User: What surface does the binder cover on this Chloroflexota nitroreductase family deazaflavin-dependent oxidoreductase?

Target: MALAGDLEAVLREARELDLTTTGRVTGGPHTVELWFAYQDGHVYFLSGVSSQGRPTDWYRNLRARPSASLRVKDRDIAVEATPFDAPEAADAFVMGLFRRKYGARTVNTWYRGSPHFPVRLRVVG

Starting minibinder, our first template: GFNIYVRPFPGEFKEFVREAIEELKKDPKKQEAIKELEELLEEFKKLKKEGNDEALVVAEKIMEIIKKAFSQ

Folding the sequences together gives this model.
């Protein structure tokens, strides 16, 4: 699905967004502010590990319930987590998007050498 | 407990530091560290929103303060 041109511009230019997932235990909203990349109707994240040494709550929530919402600037956007077409190449692909957006030095310093998990969300509306 | 050896990512750093601050609040002797962390966290958020690489420098300082505070 092609997005409206102004929405695509917002998604390409914004540095951060709020992701709201459904809590897998509570059923209530769980909102976090994340870095992201956007390409061709999809939003991408890299999840690290939490302070407890586990995958993040938002990552675990998405795996339990793939429907979620984003807020970027003043726009609310429905999204759905979807598997990567080529899972074995997913990490390199998303790392590449992040390097282009946030700079190779920053991304290499923060993400290389630590467990990270790529996530893809399709924009539904 | 809170694992000070996890390296949080920039998009998740705010939540990690807030969790560290909440743990430190259990010890009244940590108030100076907490105040410093709160100030630096605001600086980090501003720099990250601007795409300014100095955010990484501030994050490293935050991590040093957290590690020191938990070791006392």

Advisor: It covers a patch of target aromatics, including W35, W58, W110 and Y111, and the loop around G48 and S51. All structures and binding outcomes here are computer predictions, not measurements. Changes are always in the binder.

User: What do E12L, K49Q and G51K do together?

Advisor: E12 hydrogen-bonds to target W58 and the G48 backbone, while K49 and G51 graze target R15. The mutant comes out behind in the prediction, with no reliable placement. Leucine cannot make those bonds, a possible cause.

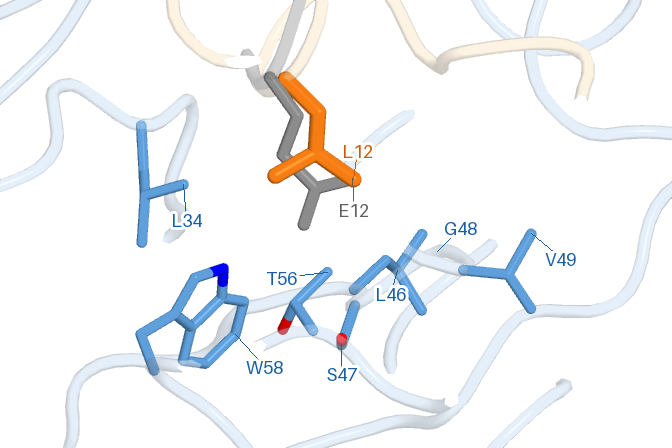
E12L near target G48 and W58, with the old side chain gray, the new orange and target residues blue. Only one of the repeated predictions is pictured each time, with dashes for its possible hydrogen bonds; the description keeps to bonds found in a majority of the models.

User: And F9N, G11I and K48E?

Advisor: F9 lies against target S47, G48, W110, Y111, S114 and H116, G11 skims L34, and K48 pairs with E16. The set is predicted to be neutral and is not kept. N9 bonds to the target's L46 backbone, I11 meets W35, and E48 pairs with R15 but sits near the like-charged E16. Gains and losses may cancel.

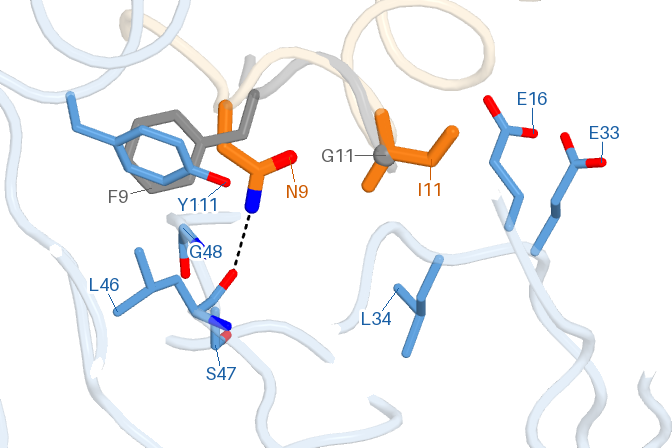
F9N and G11I with target E33, L34, L46 and Y111.

User: What about F9L alone, at that same site?

Advisor: Predicted binding is stronger, making this the template. L9 contacts target L46, S47, G48, Y111 and H116. Binder P8 gains a backbone bond to target W110, though binder D53 loses its bond to T106. The smaller side chain may let the loop settle better.

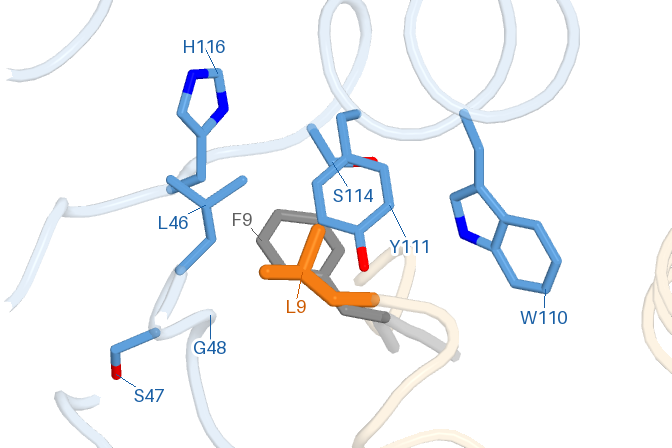
F9L among target L46, G48, Y111 and H116.

User: How about P8F, P10V and D53Q?

Advisor: Besides P8's backbone bond, P10 rests on target W35, W110 and Y111, and D53 pairs with R105. The changes are predicted to destabilize the complex greatly, leaving its arrangement uncertain. Losing two rigid prolines could loosen the binder.

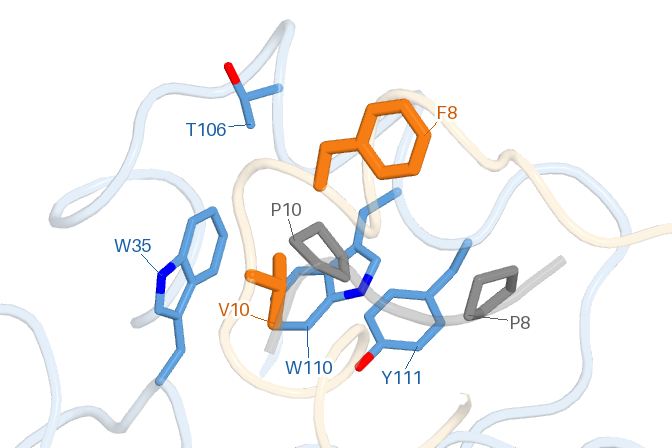
P10V and P8F beside target W35, W110 and Y111.

User: N3F, E12D and E19K?

Advisor: N3's backbone and E19 bond to target S51, and E12 to G48 and W58. Predicted binding is much weaker, with no trustworthy pose. Aspartate may be too short to replace E12, though the other changes could also matter.

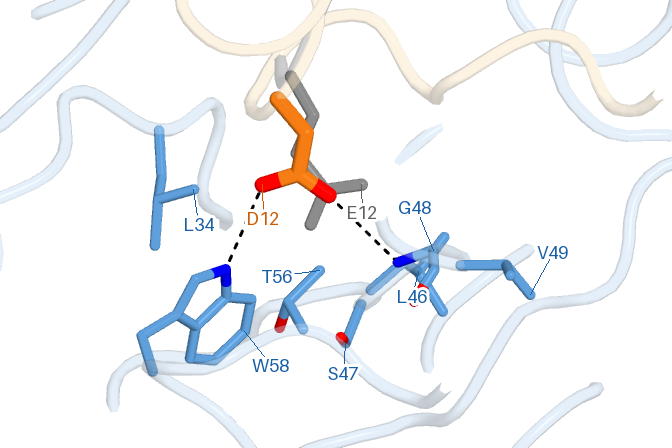
E12D near target G48 and W58.

User: What happens with R7L, L9I and E19Y?

Advisor: R7 brushes target W110 and S114, L9 sits against Y111 and H116, and E19 bonds to S51. This mutant falls far behind in the prediction and finds no dependable position. Isoleucine's branching near the backbone may fit poorly, but no change is isolated.

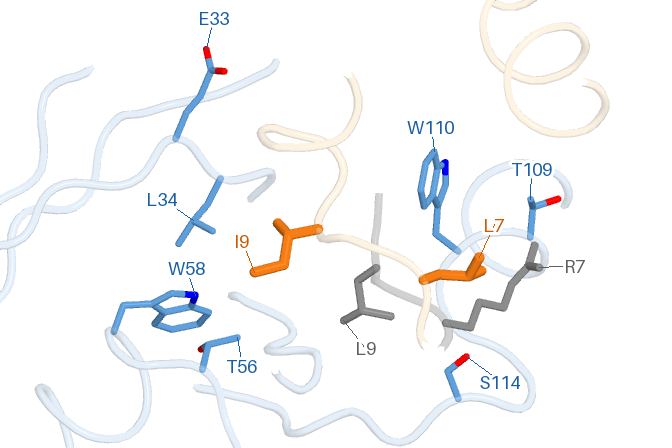
L9I and R7L with target W58, W110 and S114.

User: And R7L with I4V and F16Y?

Advisor: R7 has only those light contacts, I4 has no lasting ones, and F16 leans on target S51. The trio is predicted to boost binding greatly and becomes the template. L7 lies on target W110 and bonds through its backbone to S114, while Y16 stays on S51. Binder L9 reaches W110 as F13 leaves it. Nonpolar cover for the tryptophan plausibly helps, though credit is shared.

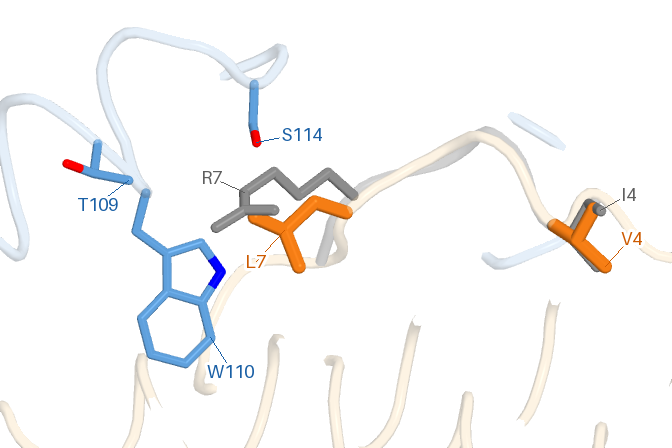
R7L and I4V with target T109, W110 and S114.

User: What does L56F do alone?

Advisor: L56 touches target R105, T109 and W110. The change is predicted to be strongly deleterious. F56 contacts target W35, T106 and W110, while binder L9 loses W110 and E12 its packing against G48. In this template, the ring appears to shift the interface.

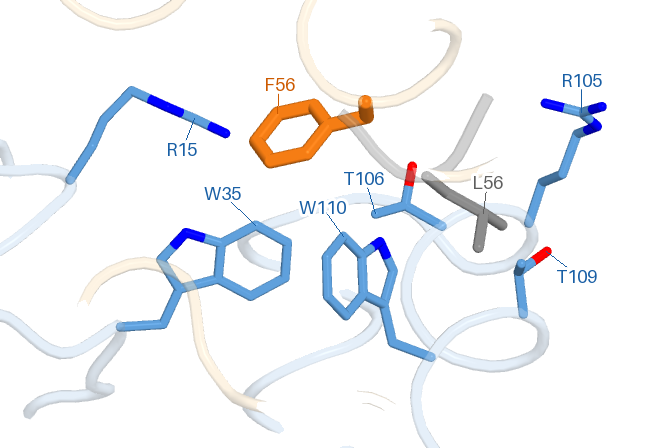
L56F among target W35, T106, T109 and W110.

User: F44M, K49Q and D53Q?

Advisor: F44 rests on target W110, K49 grazes R15 and E16, and D53 pairs with R105. Together they are predicted to diminish binding sharply, and no clear pose emerges. Losing an aromatic contact or a salt bridge could contribute.

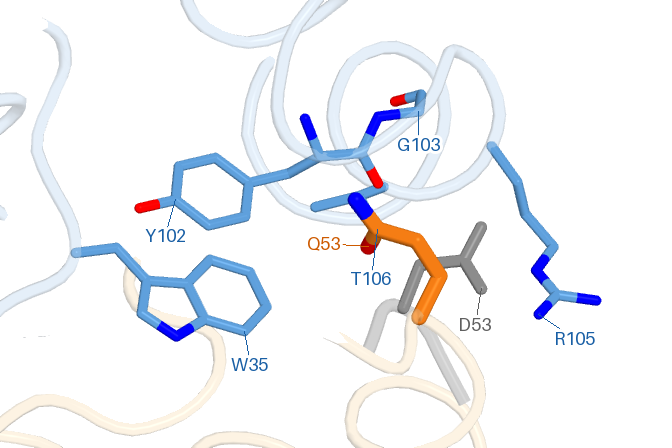
D53Q near target R105 and T106, laid onto the earlier design's pose.

User: What if L56F comes with E23R and E42K?

Advisor: L56 meets target R105, T109 and W110, while neither glutamate holds a steady contact. This mutant comes out ahead in the prediction and is the new template. F56 now lies on target T109 and W110, R23 skims Q52, and K42 stays clear. Binder V6 gains target S114. Since L56F alone fares badly, the charge reversals evidently matter, though the contacts do not show how.

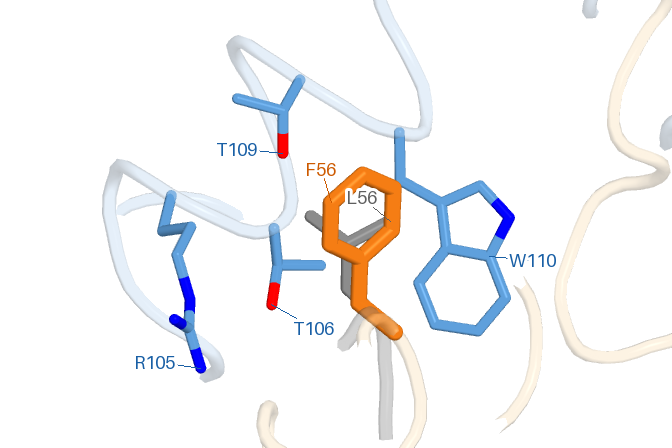
L56F with target R105, T109 and W110.

User: And I65V alone?

Advisor: I65 has no sustained target contact, yet predicted binding is far weaker. V65 has none either, but binder V6, D53 and A55 lose target S114, R105 and W110, respectively. Altered packing within the binder might be responsible.

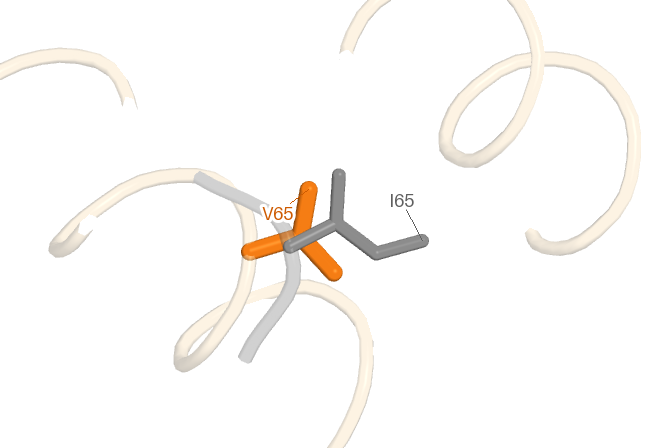
I65V, with no target residue close enough to draw.

User: E19F, A55L and V57Q?

Advisor: E19 bonds to target S51, A55 touches W110, and V57 brushes R105. The combination is predicted to destabilize the complex. L55 adds target W35 and Q57 still brushes R105, but F19 only grazes S51, and binder F2 and V6 lose S51 and S114. The added packing seemingly cannot offset those losses.

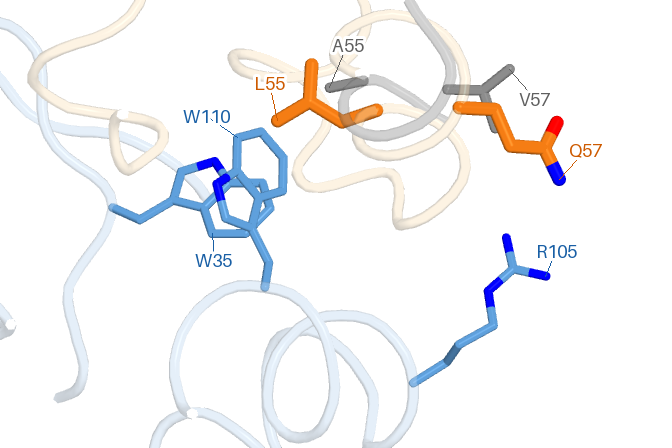
A55L and V57Q near target W35, R105 and W110.

User: How do F2Y, P10D and E54W fare?

Advisor: F2 leans on target S51, P10 on W35, W110 and Y111, and E54 pairs with R105. They are predicted to be highly deleterious, with no credible placement. Burying aspartate among aromatic rings is one likely cost.

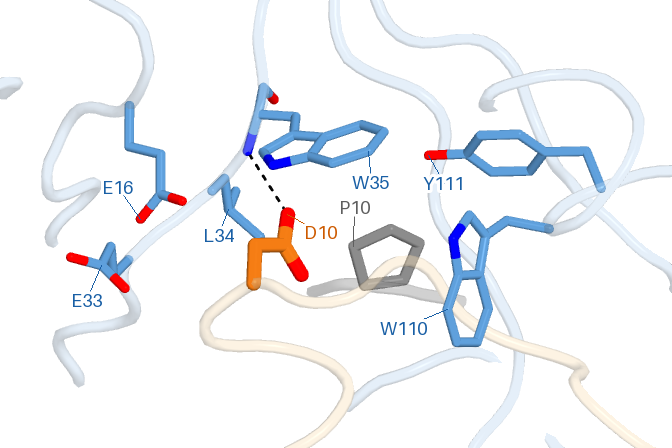
P10D beside target W35, W110 and Y111.

User: What about L9M?

Advisor: L9 touches target G48, W110, Y111, S114 and H116. The change is predicted to diminish binding markedly. M9 keeps only G48 and Y111, and binder E12 loses its hold on G48. Flexible, unbranched methionine probably fills this site less well.

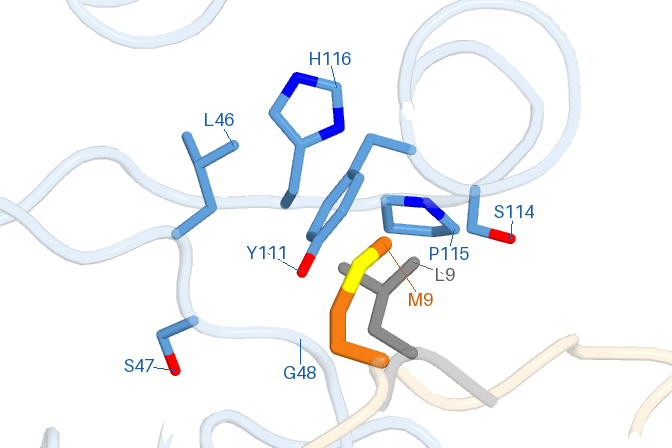
M9 replacing L9 (L9M) among target G48, Y111, S114 and H116.

User: F2L, E12P and F56I?

Advisor: F2 contacts target S51, E12 bonds to G48 and W58, and F56 covers T109 and W110. The mutant lands far behind in the prediction, without a convincing pose. Proline removes E12's side-chain bonds and may distort the helix, one of several possible causes.

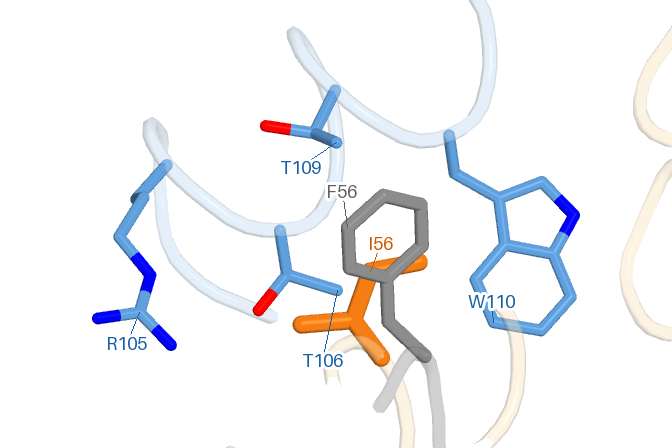
F56I near target T109 and W110.

User: And I65V with F13M and Q31A?

Advisor: None of the three old residues touches the target consistently. The set is predicted to be beneficial and becomes the template. The new residues make no steady contact either, so the interface offers no explanation. Given I65V's result alone, its effect apparently depends on its partners.

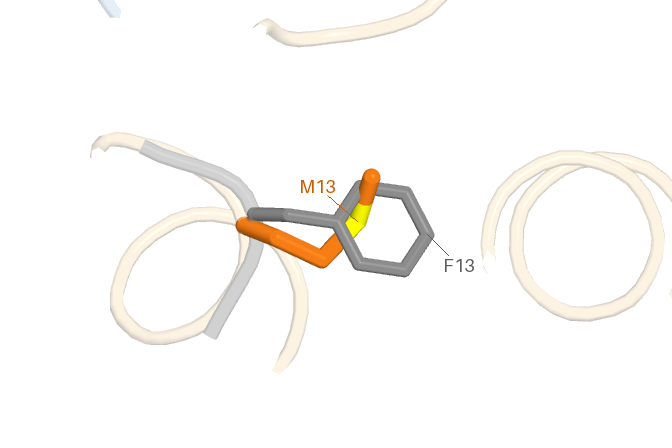
F13M, with no target residue near enough to show.

User: Which design is best overall, and what does the target want?

Advisor: That mutant is best, far ahead of the start in the prediction, with a confidently modelled interface. It carries I4V, R7L, F9L, F13M, F16Y, E23R, Q31A, E42K, L56F and I65V.

Final sequence: GFNVYVLPLPGEMKEYVREAIERLKKDPKKAEAIKELEELLKEFKKLKKEGNDEAFVVAEKIMEVIKKAFSQ

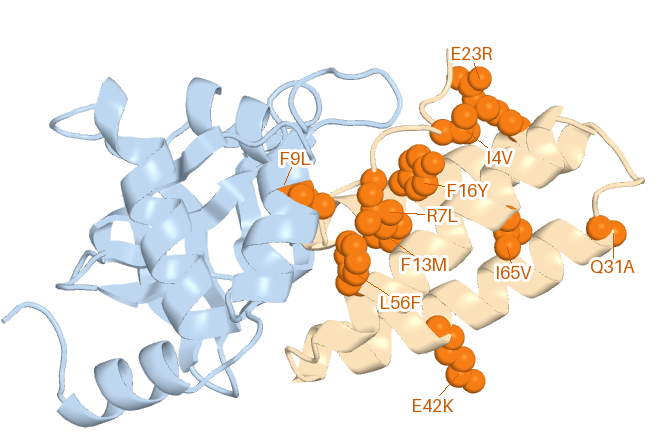
The final complex, with the target pale blue, the binder pale orange and changed side chains as orange spheres.

The predictions favor nonpolar cover around target W110, supplied by binder L7, L9, P10, F44, A55, F56 and A59. The clearest preference is at binder position 9, where leucine beats phenylalanine and methionine against target Y111 and H116.

Around that center, they favor keeping binder E12 for hydrogen bonds to target G48 and W58, and E19 for S51. Binder K14 and K48 pair with target E33 and E16, although glutamate at 48 is tolerated in one combination.

They disfavor replacing binder P10, E12 or E19, or removing the acids facing target R105, though that evidence comes only from combined changes. They also caution against carrying over L56F or I65V singly, since each comes out ahead only alongside other changes.